# Mutating a nanobody against an immunity protein 35 domain-containing protein

The target is an immunity protein 35 domain-containing protein from Chitinophagaceae.

Target sequence: MLNFEQAKVIALSKLKEIENEAKIRLAFFENDTLSFDYGWVFFYQSEEFVKTGDTQNMIGGNAPILIDKYDGNIYLTGTRKDIKEYVKIYSEFKKTWLS

Starting nanobody, numbered sequentially along the chain: QVQLVESGGGLVQAGGSLRLSCTASGRTSSLYVMAWFRQAPGKERDRVSAIQLEIGVRWYHDSVKGRFTISRDNAKNTVYLQMNSLKPEDTAVYYCAAAEDHLGPEPSETDYWGQGTQVTVSS

A model of the two together, with the target as the first chain:
Amino acid sequence: MLNFEQAKVIALSKLKEIENEAKIRLAFFENDTLSFDYGWVFFYQSEEFVKTGDTQNMIGGNAPILIDKYDGNIYLTGTRKDIKEYVKIYSEFKKTWLS
Amino acid sequence: QVQLVESGGGLVQAGGSLRLSCTASGRTSSLYVMAWFRQAPGKERDRVSAIQLEIGVRWYHDSVKGRFTISRDNAKNTVYLQMNSLKPEDTAVYYCAAAEDHLGPEPSETDYWGQGTQVTVSS
């Protein structure tokens, strides 16, 4: 089972992959990380937006990164629903099929 | 309404591999989960693997972990089951299943079934 620091390392590696594909510097909102029964959700935006709050630097398609604490798997959630809905979808699937 | 069509079953020697496919047609945008079940002779239909279609979270029965891999191609509305290192006890009819909101572990909780494809693993 992962601890938070291990999960953050995995999430950062994924963020760097996204950064390289998009050719835009990205950063986590470090104080906004969501913890739940099956892991963590990491929120990100362009580095400039995270630093400055200037909405001209906001990017779309920045699906929060979900890391499962038990198996270390990475999931990109989405931007079309509130994050609590994605966490509910994930948690209900894991609870239903793990029992 | 949704129809499910399986393919890829057959006869294979122990240690071999097969790849099953399940293609969904009809009102597929409402599907929440797709799964594989199997039924060996004289036994109840049992769950093998599942995938949640929005996020892609996967589940495997312990008897197949490390040997079977579920995957999806959303563009083709198709789910695959890659079966490696097959054993005689994997012999069964494999059924594709789908549900629109919640698909539990029981067959009675499934909205749609395929017709099944036979997998036979010989020694």

All structures and effects on binding described here are computed predictions, not measurements.

## Step 1: R58W

Problem. Binder R58, in CDR2, only grazes target Y75 and F93. What does R58W do?

Solution. Predicted affinity is essentially unchanged, and the starting design remains the baseline. The tryptophan rests against target N73, a contact that apparently adds little.

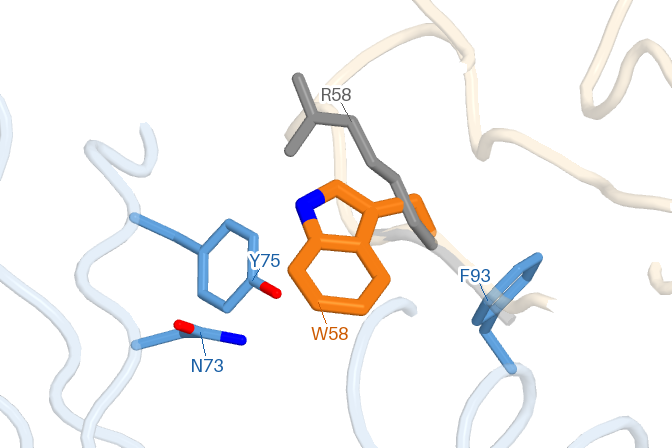
R58W near target N73, Y75 and F93, with the old side chain gray, the new one orange and target residues blue. Throughout, dashed lines are the polar contacts of just the one model drawn; only those that persist from model to model count as bonds in the text.

## Step 2: V57M, W59L and G104L

Problem. In CDR2, V57 contacts target Y75, Y90 and F93, while W59 lies against target F93 and W97 and hydrogen-bonds to the W97 backbone. CDR3 residue G104 skims target T96 and W97. How do V57M, W59L and G104L fare together?

Solution. Predicted affinity decreases sharply, and the mutations are dropped. M57 and L59 retain their packing partners and add target K94, but the hydrogen bond from position 59 disappears, and L104 hardly reaches W97. Among other shifts, binder I55 loses target Y75 and I89. The CDR2 fit seems disturbed, though no single mutation can be blamed.

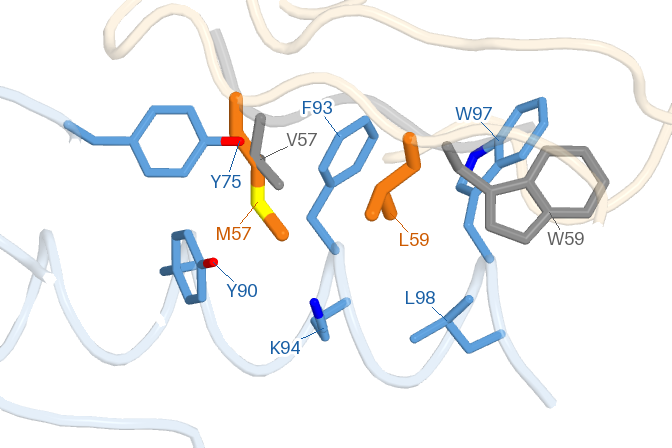
V57M and W59L with target Y75, Y90, F93, K94 and W97.

## Step 3: W59P

Problem. Binder W59 sets its large ring against target F93 and W97. What follows from W59P?

Solution. The variant is predicted to bind far more weakly and is discarded. No reliable binding arrangement emerges. Proline removes the aromatic surface and hydrogen-bond donor, and may also distort the backbone here.

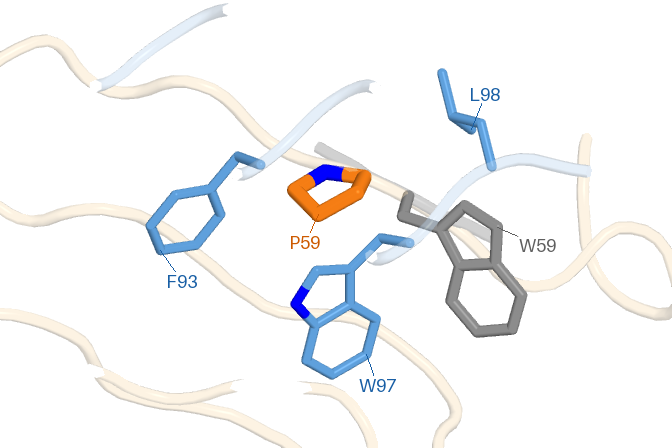
W59P with target F93, W97 and L98.

## Step 4: Y32F

Problem. Binder Y32, in CDR1, brushes target I89, E92 and F93. Does removing its hydroxyl with Y32F matter?

Solution. Predicted affinity stays about level, so the baseline keeps tyrosine. F32 packs against target I89, and the hydroxyl appears dispensable in this background.

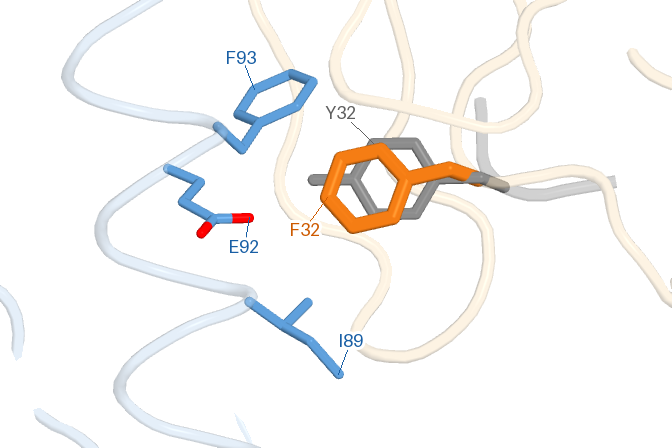
Y32F with target I89, E92 and F93.

## Step 5: E54Q

Problem. Binder E54, in CDR2, contacts target K81 and Y86 and forms a salt bridge with K81. What is the effect of E54Q?

Solution. The mutation is predicted to weaken binding, and E54 stays. Glutamine makes only glancing contact with target K81 and I89. It is similar in size to glutamate but neutral, so the lost charge pairing is the likely cause.

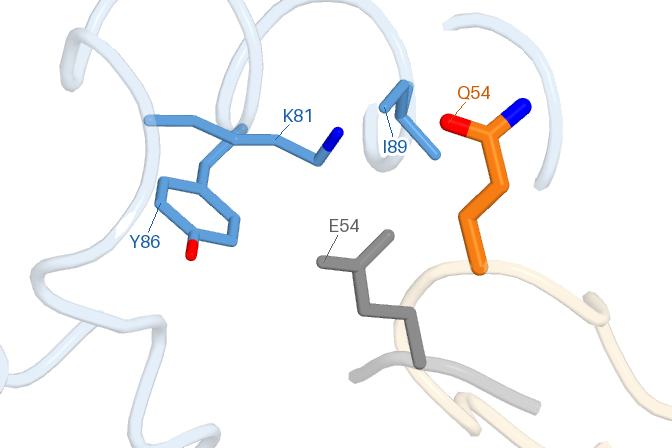
E54Q with target K81, Y86 and I89.

## Step 6: W59L

Problem. Binder W59 contacts target F93 and W97 and hydrogen-bonds to the latter's backbone. How does W59L fare alone?

Solution. Predicted affinity is lower, leaving the baseline in place. Leucine touches target F93, K94 and W97 without that hydrogen bond. Binder L103 also loses its backbone hydrogen bond to W97, and binder I55 trades target Y75 for T77. An aliphatic side chain probably covers this aromatic patch less well than a broad ring.

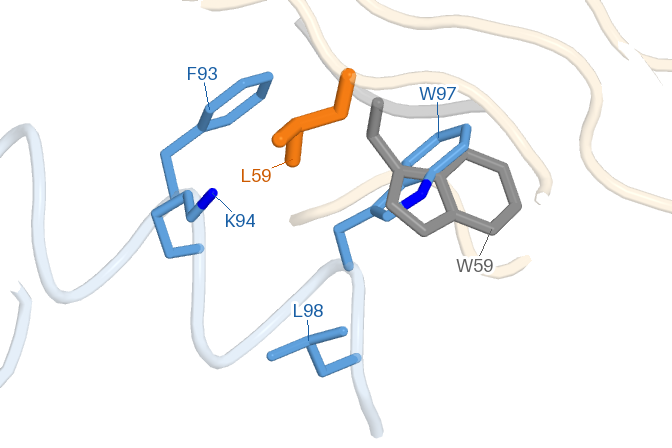
W59L with target F93, K94, W97 and L98.

## Step 7: Y32G, A50E and L103F

Problem. Binder Y32 lightly touches target I89, E92 and F93, and A50 in CDR2 sits against target F93 and W97. L103 in CDR3 meets W97 through packing and a backbone hydrogen bond. What do Y32G, A50E and L103F do together?

Solution. They are predicted to destabilize the complex greatly and are not kept. The nanobody's placement becomes uncertain. Burying a charge against aromatic rings at position 50 is a plausible cause, but the other mutations may contribute.

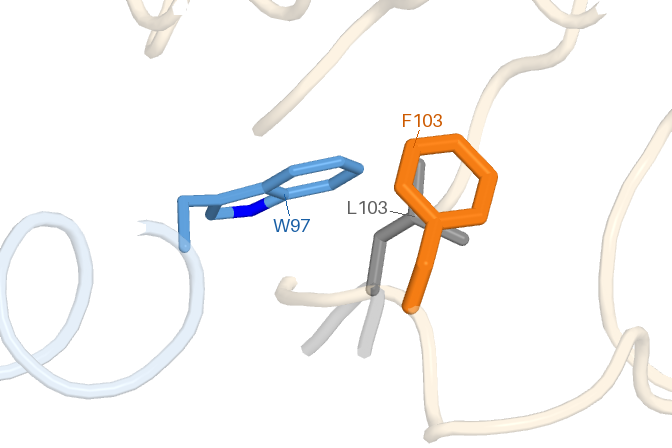
L103F near target W97, with the variant superimposed on the baseline's pose.

## Step 8: I55V

Problem. Binder I55, in CDR2, nestles among target Y75, Y86, I89 and Y90. What happens when I55V shortens it by one carbon?

Solution. Predicted affinity decreases steeply, so I55 is retained. The modelled complex is too uncertain to show new contacts. This hydrophobic pocket seems to need the full reach of isoleucine.

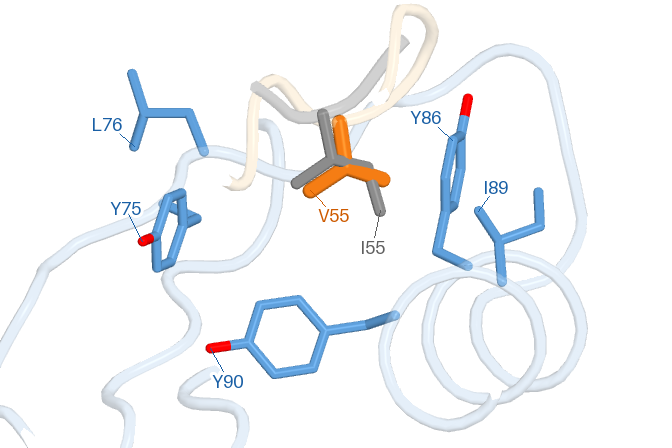
I55V with target Y75, Y86, I89 and Y90.

## Step 9: A50F

Problem. The methyl group of binder A50 meets target F93 and W97. How does A50F change the prediction?

Solution. Much weaker binding is predicted, and alanine stays. The variant has no dependable docked position. Although phenylalanine suits aromatic neighbours chemically, there is probably too little room for it.

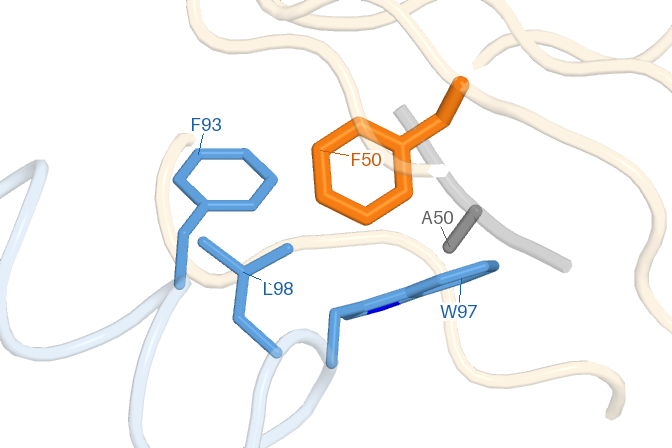
A50F with target F93, W97 and L98.

## Step 10: I55T

Problem. Binder I55 is a beta-branched residue surrounded by target Y75, Y86, I89 and Y90. What does I55T, also beta-branched, do?

Solution. Predicted affinity is far lower, and the mutation is set aside. No trustworthy pose is found. Threonine is short like valine and also polar, which supports the idea that this pocket needs filling with nonpolar bulk.

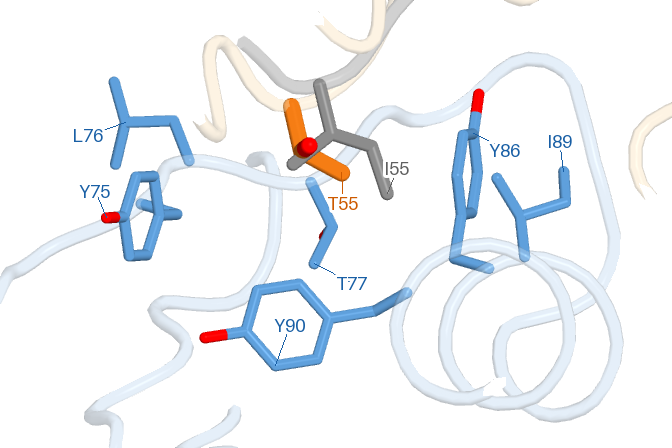
I55T with target Y75, Y86, I89 and Y90.

## Step 11: G56D

Problem. Binder G56, in CDR2, just reaches target Y75. What comes of adding a charged side chain with G56D?

Solution. There is little change in predicted affinity, and the baseline stands. D56 finds no lasting partner on the target, which may explain the tolerance. Binder E54 loses its salt bridge but gains target I89, and binder Y32 hydrogen-bonds to the target F93 backbone. These shifts may offset each other.

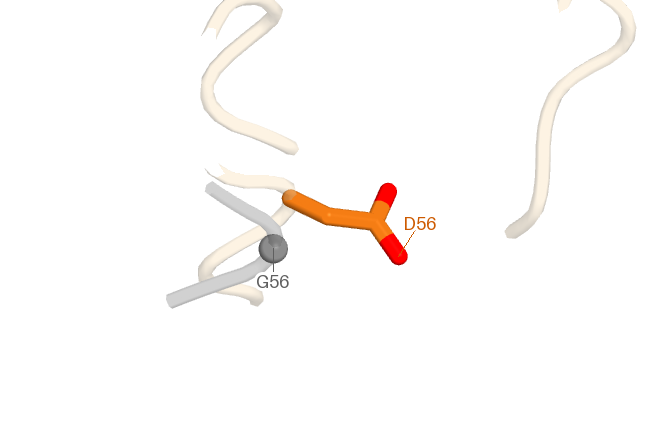
G56D, with no target residue near enough to be drawn.

## Step 12: P105A

Problem. Binder P105, in CDR3, has only marginal contact with target T96. How does P105A fare?

Solution. Predicted affinity increases, and P105A enters the baseline. The alanine has no consistent target contact here, but binder Y32 gains a hydrogen bond to the target F93 backbone. Removing proline may let the loop settle differently. The same bond appeared in step 11 without a net gain, so contacts alone do not explain the result.

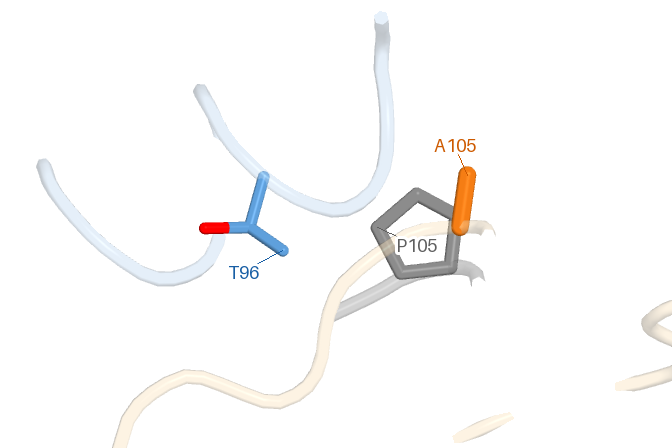
P105A with target T96.

## Step 13: G56Q, V57L and L103G

Problem. In the new baseline, binder G56 grazes target Y75, V57 contacts target Y75, Y90 and F93, and L103 only skims target T96 and W97. What do G56Q, V57L and L103G do?

Solution. This combination is predicted to bind more weakly and is dropped. L57 keeps the same partners, Q56 has no persistent one, and G103 brushes W97. The contacts offer no clear explanation, though crowding at 57 or a looser CDR3 is possible.

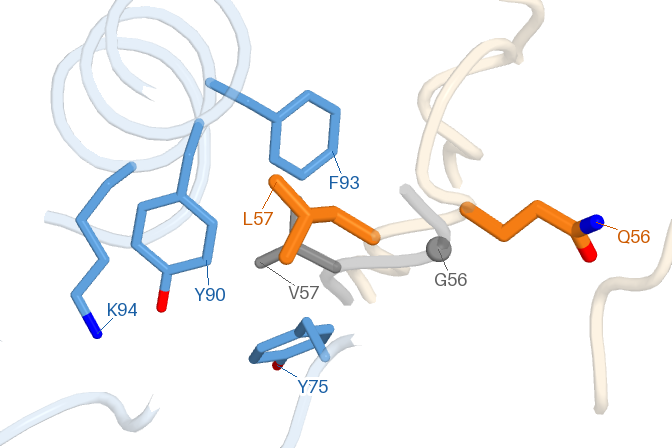
V57L and G56Q with target Y75, Y90, F93 and K94.

## Step 14: I55N, V57H and L103V

Problem. Binder I55 and V57 together cover target Y75, Y86, I89, Y90 and F93, while binder L103 lightly meets target T96 and W97. What follows from I55N, V57H and L103V?

Solution. A large decrease in predicted affinity leaves the baseline unchanged. The variant cannot be placed with confidence. Polar side chains at 55 and 57 probably suit the hydrophobic surface poorly, in line with I55T, although the individual effects are not separated.

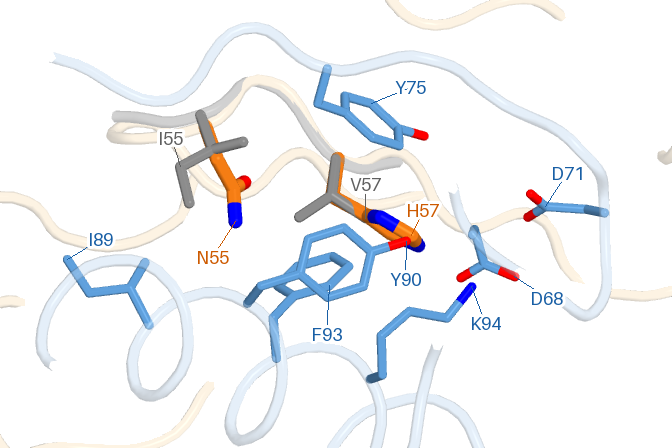
I55N and V57H superimposed on the baseline's pose, with target Y75, I89, Y90 and F93.

## Step 15: I51L, E54V and I55P

Problem. In CDR2, I51 grazes target F93, E54 pairs with target K81 and contacts Y86 and I89, and I55 occupies the tyrosine-lined pocket. How do I51L, E54V and I55P fare?

Solution. They are predicted to weaken binding severely, and none is carried forward. The binding geometry is unresolved. Losing both the charge at 54 and the isoleucine at 55 is a likely reason, since each was costly alone. The effect of I51L is unknown.

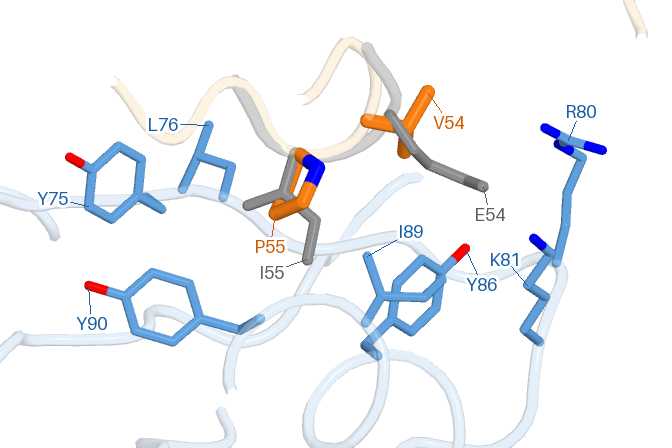
I55P and E54V superimposed on the baseline's pose, with target Y75, K81, Y86, I89 and Y90.

## Step 16: R58T, W59Y and L103D

Problem. Binder R58 brushes target Y75 and F93, and binder L103 brushes target T96 and W97. Binder W59 rests on target F93 and W97, hydrogen-bonding to the W97 backbone. What do R58T, W59Y and L103D do?

Solution. The variant is predicted to bind more tightly, and all three mutations join the baseline. Y59 lacks the old hydrogen bond but keeps target F93 and W97 and adds L98. T58 and D103 make only faint contact. Binder Y32 gains packing against target I89, while binder R47 loses a hydrogen bond to the W97 backbone. Tyrosine may preserve an aromatic fit that leucine and proline cannot, but the gain belongs to the combination.

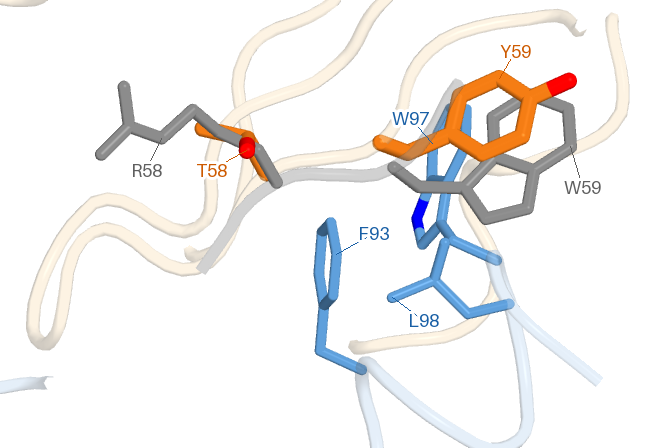
W59Y and R58T with target F93, W97 and L98.

## Step 17: V57P

Problem. Binder V57 lies against target Y75, Y90 and F93. What is the effect of V57P?

Solution. The mutation is predicted to stabilize the complex and becomes part of the baseline. Proline touches the same rings. Binder V33 gains target F93 and binder R47 hydrogen-bonds to the target T96 backbone, while binder H102 and A105 lose packing against target E92 and W97, respectively. The compact proline may hold CDR2 in a shape that suits the surface.

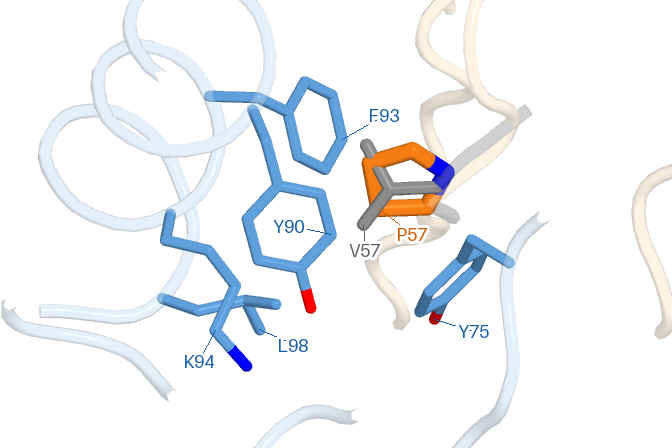
V57P with target Y75, Y90, F93, K94 and L98.

## Step 18: P57L

Problem. Binder P57 now contacts target Y75, Y90 and F93. What happens with P57L?

Solution. Predicted affinity is much lower, so proline stays. Leucine meets the same residues and binder E54 gains target I89, but binder I55 loses target Y75. A longer, more flexible residue may unsettle the neighbouring pocket, consistent with the combinations containing M57 and L57.

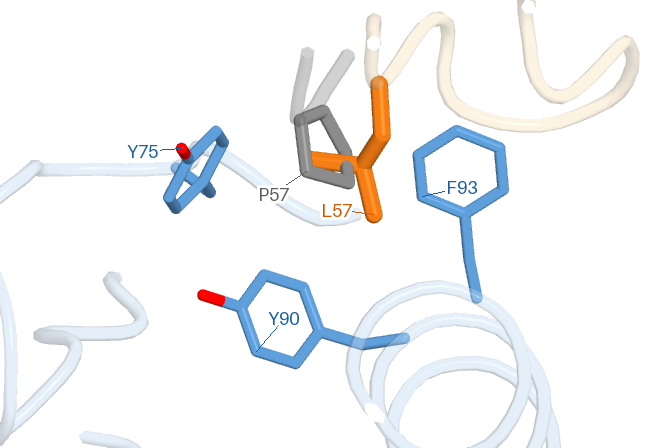
P57L with target Y75, Y90 and F93.

## The final design

The best design comes from step 17 and carries V57P, R58T, W59Y, L103D and P105A. Its predicted affinity is far higher than that of the starting nanobody, and its interface is modelled with confidence.

Final sequence: QVQLVESGGGLVQAGGSLRLSCTASGRTSSLYVMAWFRQAPGKERDRVSAIQLEIGPTYYHDSVKGRFTISRDNAKNTVYLQMNSLKPEDTAVYYCAAAEDHDGAEPSETDYWGQGTQVTVSS

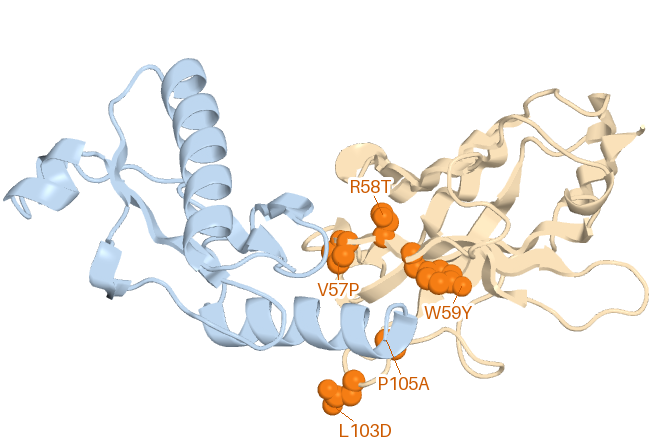
The final complex, with the target pale blue, the binder pale orange and the mutated side chains as orange spheres.

## What this target wants from a binder

The predictions favor a close hydrophobic fit to the target's helical face of Y86, I89, Y90, F93 and W97, together with strand residue Y75. CDR2 carries much of that fit. Its preferred residues are a small alanine at 50, a glutamate at 54 to pair with target K81, a pocket-filling isoleucine at 55, a compact proline at 57 and an aromatic ring at 59.

In the final model, binder V33, A35, F37, R47, E106 and P107 also surround target W97, and the backbone of binder A105 hydrogen-bonds to it. Binder Y32 and Q52 contact target I89 and F93, and binder D103 forms a salt bridge with target K88. Most of these contacts are not tested individually, though alanine is favored over proline at 105.

Y32F, G56D and R58W are each tolerated without predicted benefit. The predictions argue against bulk at 50, loss of the charge at 54, shorter or polar side chains at 55, longer ones at 57 and nonaromatic ones at 59.